# Side-chain swaps in a nanobody against a phage tail assembly chaperone-like protein

The target was a phage tail assembly chaperone-like domain-containing protein from an unclassified Pseudomonas, possibly represented here by a single domain. The binder was a 122-residue nanobody (VHH).

Target sequence: MPALVDVADQDDERAADEERYWRDTEIESIKWLRERHRDETEQAQKNTLTVDQYKELLAYIQTLRDWPQLEGFPGAEHRPVAPPWIAEHIRSGH

Starting nanobody: QVQLAESGGGLVQAGGSLRLSCAASGRIDSSSPMGWFRQAPGKERDFVAGIVGADDKTYYADSVKGRFTITRDNYKNTLYLQMDSLKPEDTAVYYCKGIFPDYSSGRAYVVWGQGTLVTVSS

Here is the predicted structure of the unmutated complex.
Amino acid sequence: MPALVDVADQDDERAADEERYWRDTEIESIKWLRERHRDETEQAQKNTLTVDQYKELLAYIQTLRDWPQLEGFPGAEHRPVAPPWIAEHIRSGH
Amino acid sequence: QVQLAESGGGLVQAGGSLRLSCAASGRIDSSSPMGWFRQAPGKERDFVAGIVGADDKTYYADSVKGRFTITRDNYKNTLYLQMDSLKPEDTAVYYCKGIFPDYSSGRAYVVWGQGTLVTVSS
């Protein structure tokens, strides 16, 4: 095999591990929203998320779980796209 | 907000070992995602190792698998990177990253440390 092909294979493997880390990190960062919504519903409290937001959240989490099987994996430019209101829930600490 | 501070970098011969530490300024949730990244001169910041979830699932870049070990000590609120069998290509500034929830605001914050320099001479 040419050396160029070997380099490409290594880059793909490194990217796959990083993309699985990113996926798990993204899920951990937002799953508390699902748990809060569930708690609010079970306690007959007004939900913080709208029905449509909750549906979007569940769909995004499922897409994240599926990321390693989607076309474009492990290309970071092809990552599942968060609904804008979800993206706004994660901020840099700086 | 939690702040992160790395330590343990330095100059080491190829084949040597270093242990990096990343101290958090306060108590952190044991499931919070944390990780190590590195930036060599003239290159982008690259993933090295990560730890996620209450079961401490770990991930490693291929270039460091079998040589580096990420762990965390939730009692000390400290993340570690044990680096063995170091190579000149491991020379970089190493950064600690964490994502921490703020339950009162309903937001999560990405925090980076200031970095610690590791130089591996041949």

The site comprised a helical face of the target, including D17, Y21, D24, T25, E28 and W32, and a C-terminal stretch from E88 to G93. The nanobody's CDR1, CDR2 and framework met the helix, while CDR3 touched the helix and paired with the C-terminal backbone. Numbering ran sequentially along each chain, without an antibody scheme.

All structures and binding outcomes were computed, and none was measured experimentally. Every swap was made in the nanobody, and each design was compared with the best so far, termed the working design.

## Design 1: Y to R at position 103

Y103 in CDR3 packed against the target's W32. The swap to R produced about equivalent predicted binding and was not kept. Arginine only grazed W32, suggesting that close aromatic packing there was dispensable in this background.

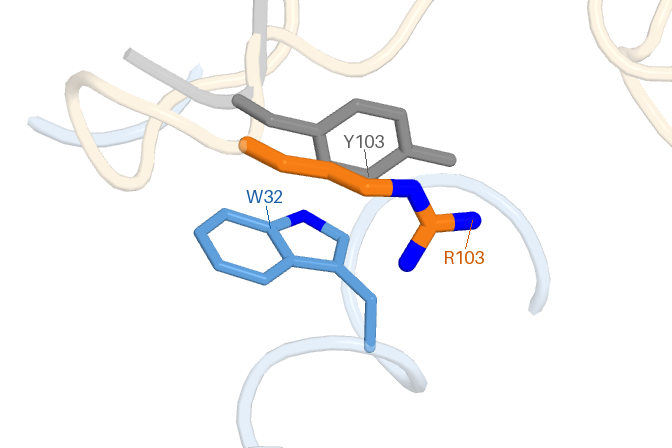
Y to R at position 103 beside target W32, with the old side chain gray, the new one orange and target residues blue. Throughout, dashed lines are the polar contacts of just the one model drawn; the text follows the consensus of the predictions, so the two can differ.

## Design 2: V to Y at position 52 and Y to Q at position 109

V52 in CDR2 rested on the target's Y21, D24 and E28, and Y109 in CDR3 on its R91 and G93. Together the swaps rendered the nanobody far less sticky in the model, and they were dropped. No reliable pose emerged. Tyrosine may have been too large for the space valine filled, but neither swap was tested alone.

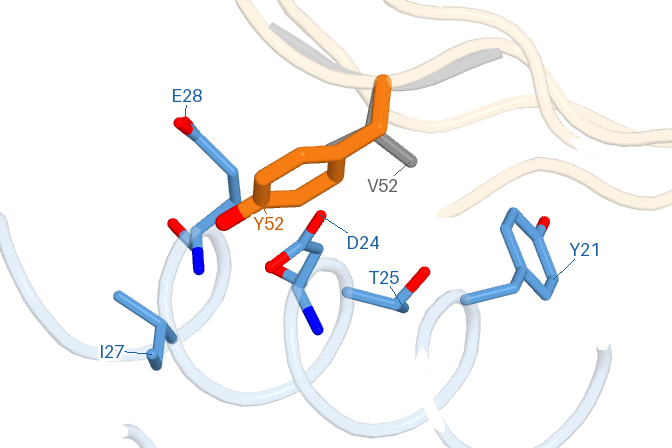
V to Y at position 52, overlaid on the earlier design's pose, near target Y21, D24 and E28.

## Design 3: P to L at position 33

P33 in CDR1 lay against the target's T25 and E28. With leucine in its place, predicted affinity fell sharply, and proline was retained. The complex could not be modelled with confidence. Proline's compact ring may both fit the helix and hold the backbone in shape beside the nanobody's M34, which hydrogen-bonded to target Y21.

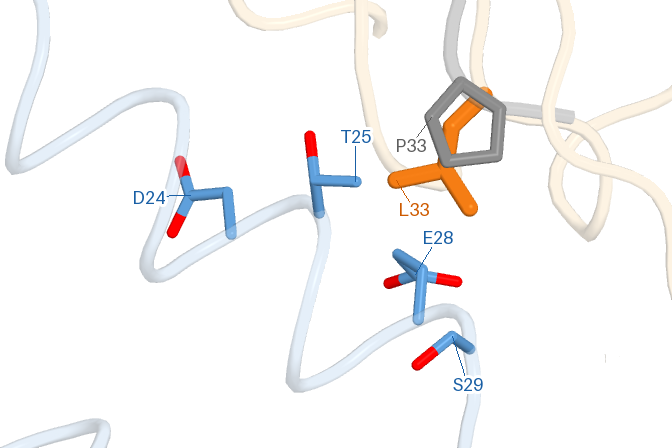
P to L at position 33, near target D24, T25, E28 and S29.

## Design 4: G to L at position 35 and Y to H at position 59

G35 in CDR1 skimmed the target's Y21. Y59 in CDR2 packed on target R20, Y21 and D24 and hydrogen-bonded to D24. The working design remained by far the better predicted binder. The variant had no dependable pose; crowding by leucine, the shorter reach of histidine, or both could have been responsible.

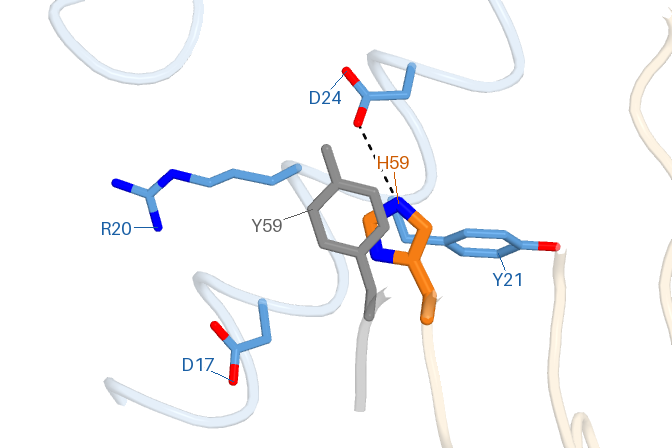
Y to H at position 59, near target D17, R20, Y21 and D24.

## Design 5: P to I at position 101 and Y to V at position 109

Within CDR3, P101 had no lasting target contact, while Y109 lay on the target's R91 and G93. The pair was an improvement for predicted binding and gave the new working design.

I101 packed on target S29 and W32, whereas V109 made no persistent contact. The nanobody also lost G106's backbone hydrogen bond to target H89 and R107's packing on target R91. New hydrophobic contact with the tryptophan plausibly outweighed these losses, although the swaps' contributions were not separated.

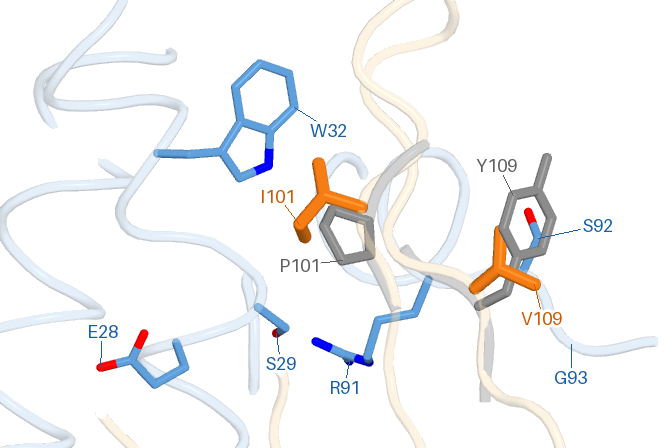
P to I at position 101 and Y to V at position 109, near target S29, W32, R91 and G93.

## Design 6: P to H at position 33 and R to Y at position 107

P33 packed on the target's T25 and E28, and R107 in CDR3 now only brushed its W32, E88 and H89. These swaps were expected to lower affinity greatly and were discarded.

H33 kept the E28 contact but lost T25, which the nanobody's V52 picked up. Y107 packed on target H89 and R91 and hydrogen-bonded to R91. Given design 3, losing proline was the likelier cause, leaving the tyrosine's merit unresolved.

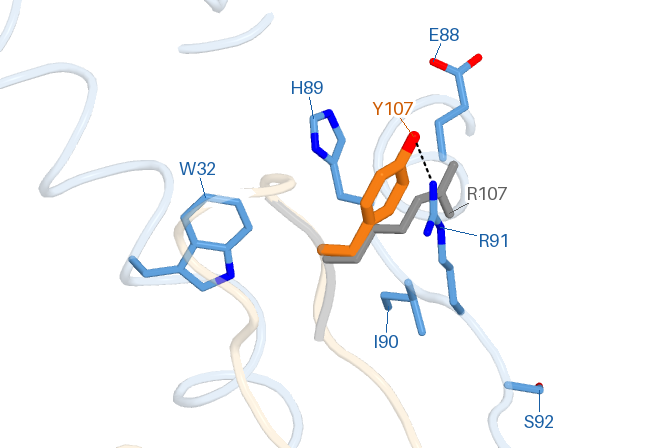
R to Y at position 107, near target W32, E88, H89 and R91.

## Design 7: R to V at position 107

R107 had only glancing contact with the target's W32, E88 and H89. Valine produced tighter predicted binding and was carried forward.

V107 packed on target H89 and R91, and the backbone bond from the nanobody's G106 to H89 returned. Valine favors an extended backbone, which probably suited pairing with the target's strand. It also removed a positive charge near R91.

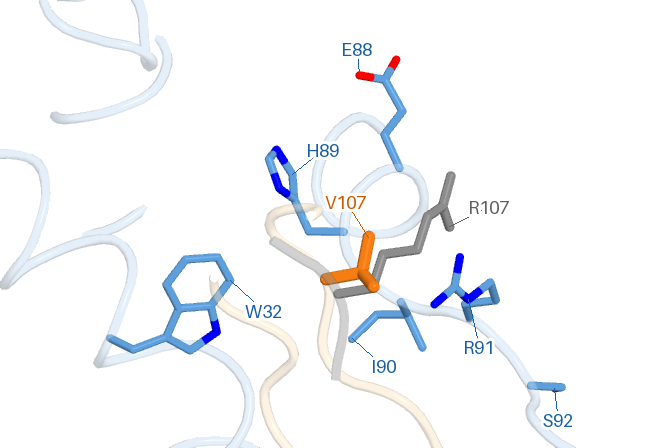
R to V at position 107, near target W32, E88, H89 and R91.

## Design 8: G to I at position 50

G50 in CDR2 lay just within reach of the target's Y21. Isoleucine rendered the nanobody much less sticky in the prediction and was rejected. No confident pose was found. Glycine's lack of a side chain may have left room that the target's tyrosine needed.

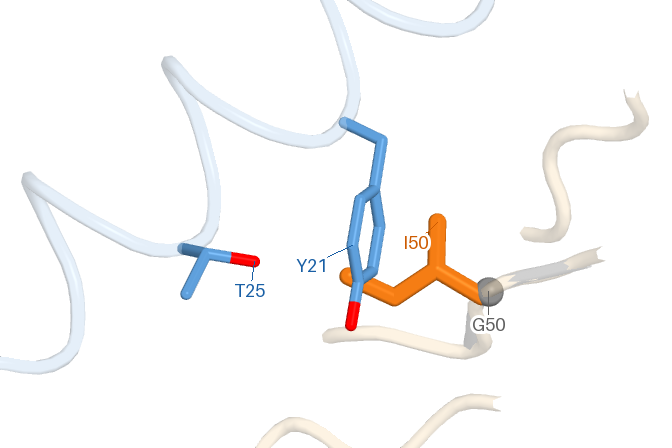
G to I at position 50, overlaid on the earlier design's pose, near target Y21 and T25.

## Design 9: G to S at positions 50 and 106

G50 grazed the target's Y21, and G106 in CDR3 made a backbone hydrogen bond to its H89. With both serines in place, computed affinity fell steeply, and neither was kept.

S50 packed on Y21, and S106 added a further hydrogen bond to H89. However, the nanobody lost backbone bonds from M34 to target Y21 and from Y60 to target D17, along with I101's packing on target S29. Its D62 also approached the like-charged D17. Even a small side chain at position 50 may have shifted the helix, though S106 could have contributed.

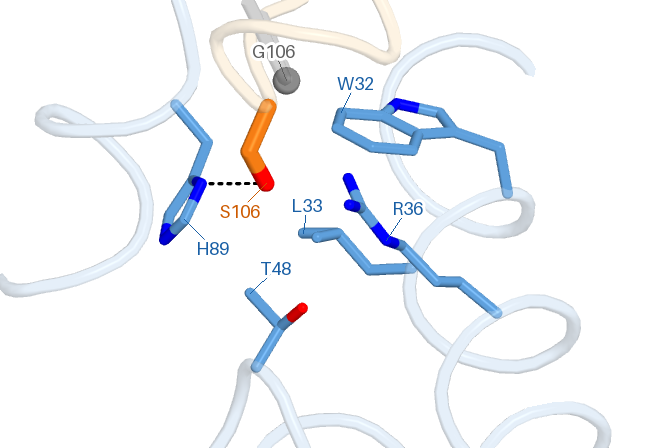
G to S at position 106, near target W32, R36 and H89.

## Design 10: S to A at position 105

S105 in CDR3 made only light contact with the target's R91. The alanine variant outperformed the working design as a predicted binder and replaced it. A105 touched R91 just as lightly, so the contacts did not explain the gain.

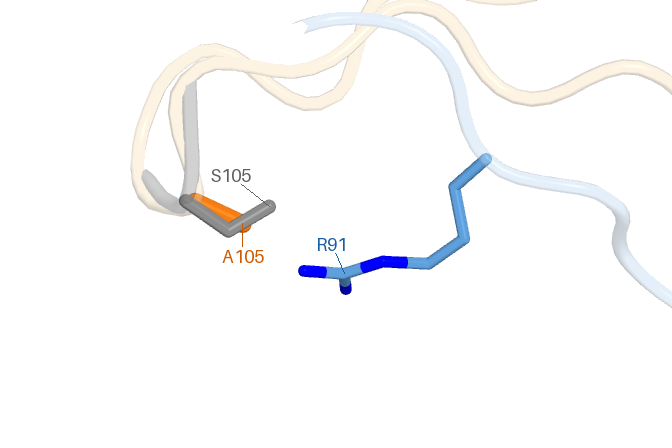
S to A at position 105, beside target R91.

## Design 11: G to P at position 50 and V to T at position 109

G50 skimmed the target's Y21, and V109 by now brushed its R91, S92 and G93. The pair was a major setback for predicted binding and was set aside.

T109 kept the same faint contacts. P50 packed on Y21, but the nanobody's M34 lost its bond to that residue, and its Y59 lost packing on target D17 and D24. The resemblance to design 9 pointed toward position 50.

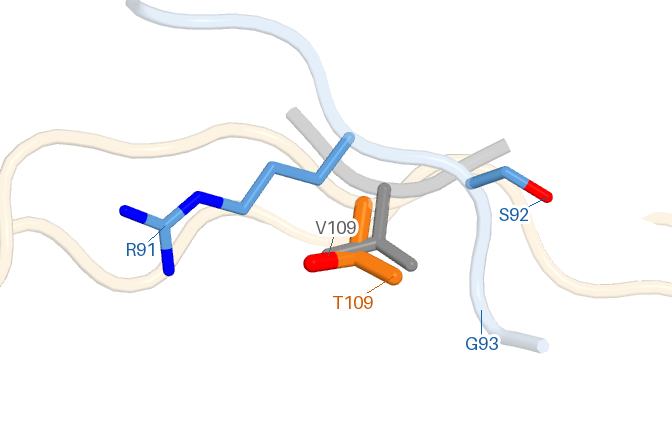
V to T at position 109, near target R91, S92 and G93.

## Design 12: V to S at position 111

V111 in CDR3 had no sustained contact with the target. Serine was expected to leave affinity roughly intact and was not adopted. It made no steady contact either, consistent with a position outside the interface.

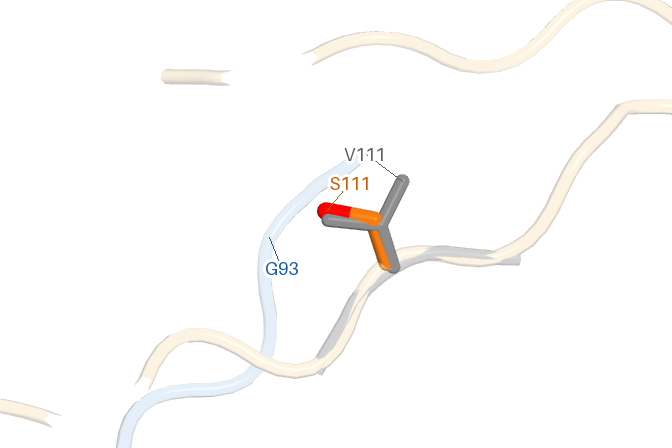
V to S at position 111, with target G93.

## Design 13: G to N at position 50 and Y to E at position 103

G50 lightly touched the target's Y21, while Y103 packed on its W32 and made a backbone hydrogen bond to its R36. The swaps produced far looser predicted binding and were dropped. No trustworthy pose resulted. Asparagine may have crowded Y21, but harm from placing an acid beside W32 could not be excluded.

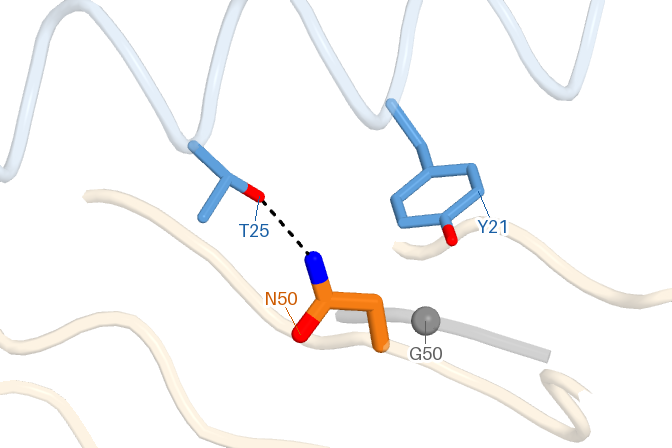
G to N at position 50, near target Y21 and T25.

## Design 14: V to F at position 109

V109 sat loosely by the target's R91, S92 and G93. Phenylalanine rendered the nanobody less sticky in the model, so valine stayed.

F109 packed on R91, but the neighboring A108 lost its packing on target S29. The ring may have drawn CDR3 away from the helix. This also hinted that removing the tyrosine in design 5 had helped.

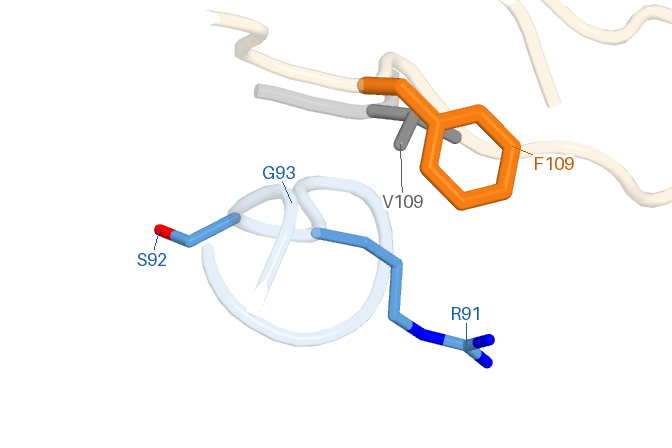
V to F at position 109, near target R91, S92 and G93.

## Design 15: Y to T at position 59

Y59 spanned the target's D17, R20, Y21 and D24 and hydrogen-bonded to D24. With threonine there, predicted affinity fell, and tyrosine was retained.

T59 reached only D17 and Y21, and the nanobody's Y60 lost its backbone bond to D17. A new salt bridge from the nanobody's K57 to D24 apparently could not replace the broad ring and its well-placed hydroxyl.

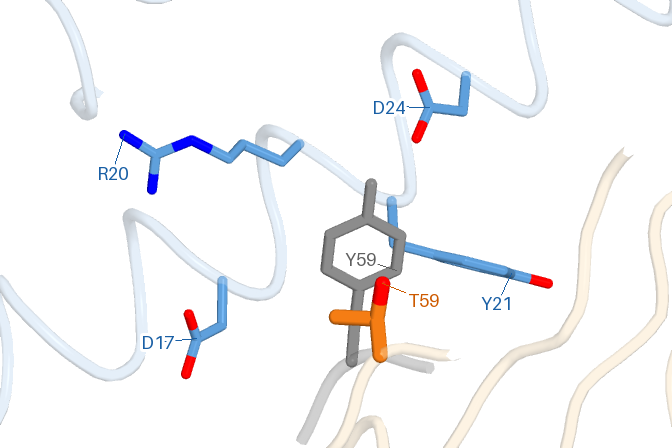
Y to T at position 59, near target D17, R20, Y21 and D24.

## Design 16: Y to I at position 59 and A to Q at position 105

Y59 covered the same stretch of target helix, and A105 grazed target R91. The working design was the much better predicted binder and stood unchanged.

I59 mirrored threonine, losing R20 and D24, while the Y60 bond broke and the K57 salt bridge formed. The nanobody's D62 also neared target D17, and Q105 hydrogen-bonded to R91. Losing the tyrosine probably hurt again, but either swap could have deepened the drop.

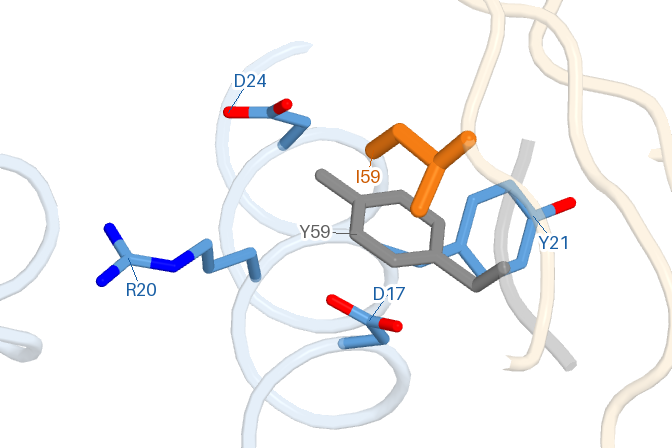
Y to I at position 59, near target D17, R20, Y21 and D24.

## The final design

The best design overall was design 10, carrying P to I at position 101, S to A at position 105, R to V at position 107 and Y to V at position 109. It was predicted to bind far better than the starting nanobody, with a confidently modelled interface.

Final sequence: QVQLAESGGGLVQAGGSLRLSCAASGRIDSSSPMGWFRQAPGKERDFVAGIVGADDKTYYADSVKGRFTITRDNYKNTLYLQMDSLKPEDTAVYYCKGIFIDYSAGVAVVVWGQGTLVTVSS

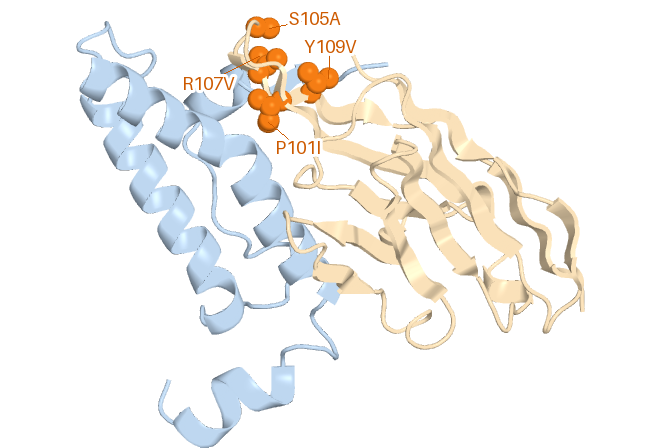
The final complex, with the target pale blue, the nanobody pale orange and side chains that differ from the start as orange spheres.

## What the predictions favored for this target

Along the target's helix, the predictions favored keeping the nanobody's compact P33 against T25 and E28, its side-chain-free G50 beside Y21, and its Y59 lying across D17 to D24. Every design that altered one of these fared worse. F47, V52 and backbone bonds from M34 and Y60 completed this part of the nanobody's interface.

In CDR3, the favored arrangement placed hydrophobic I101 on target W32 and the uncharged, branched V107 on target H89 and R91. The backbones of G106, A108 and V110 bonded along the target's C-terminal stretch. Alanine was preferred to serine at position 105 and valine to phenylalanine at 109, while positions 103 and 111 tolerated arginine and serine, respectively.

The predictions argued against filling the space beside target Y21, shortening the side chain at position 59 or adding a ring at 109. Extra hydrogen bonds and salt bridges did not rescue designs that had lost packing or backbone bonds to the helix.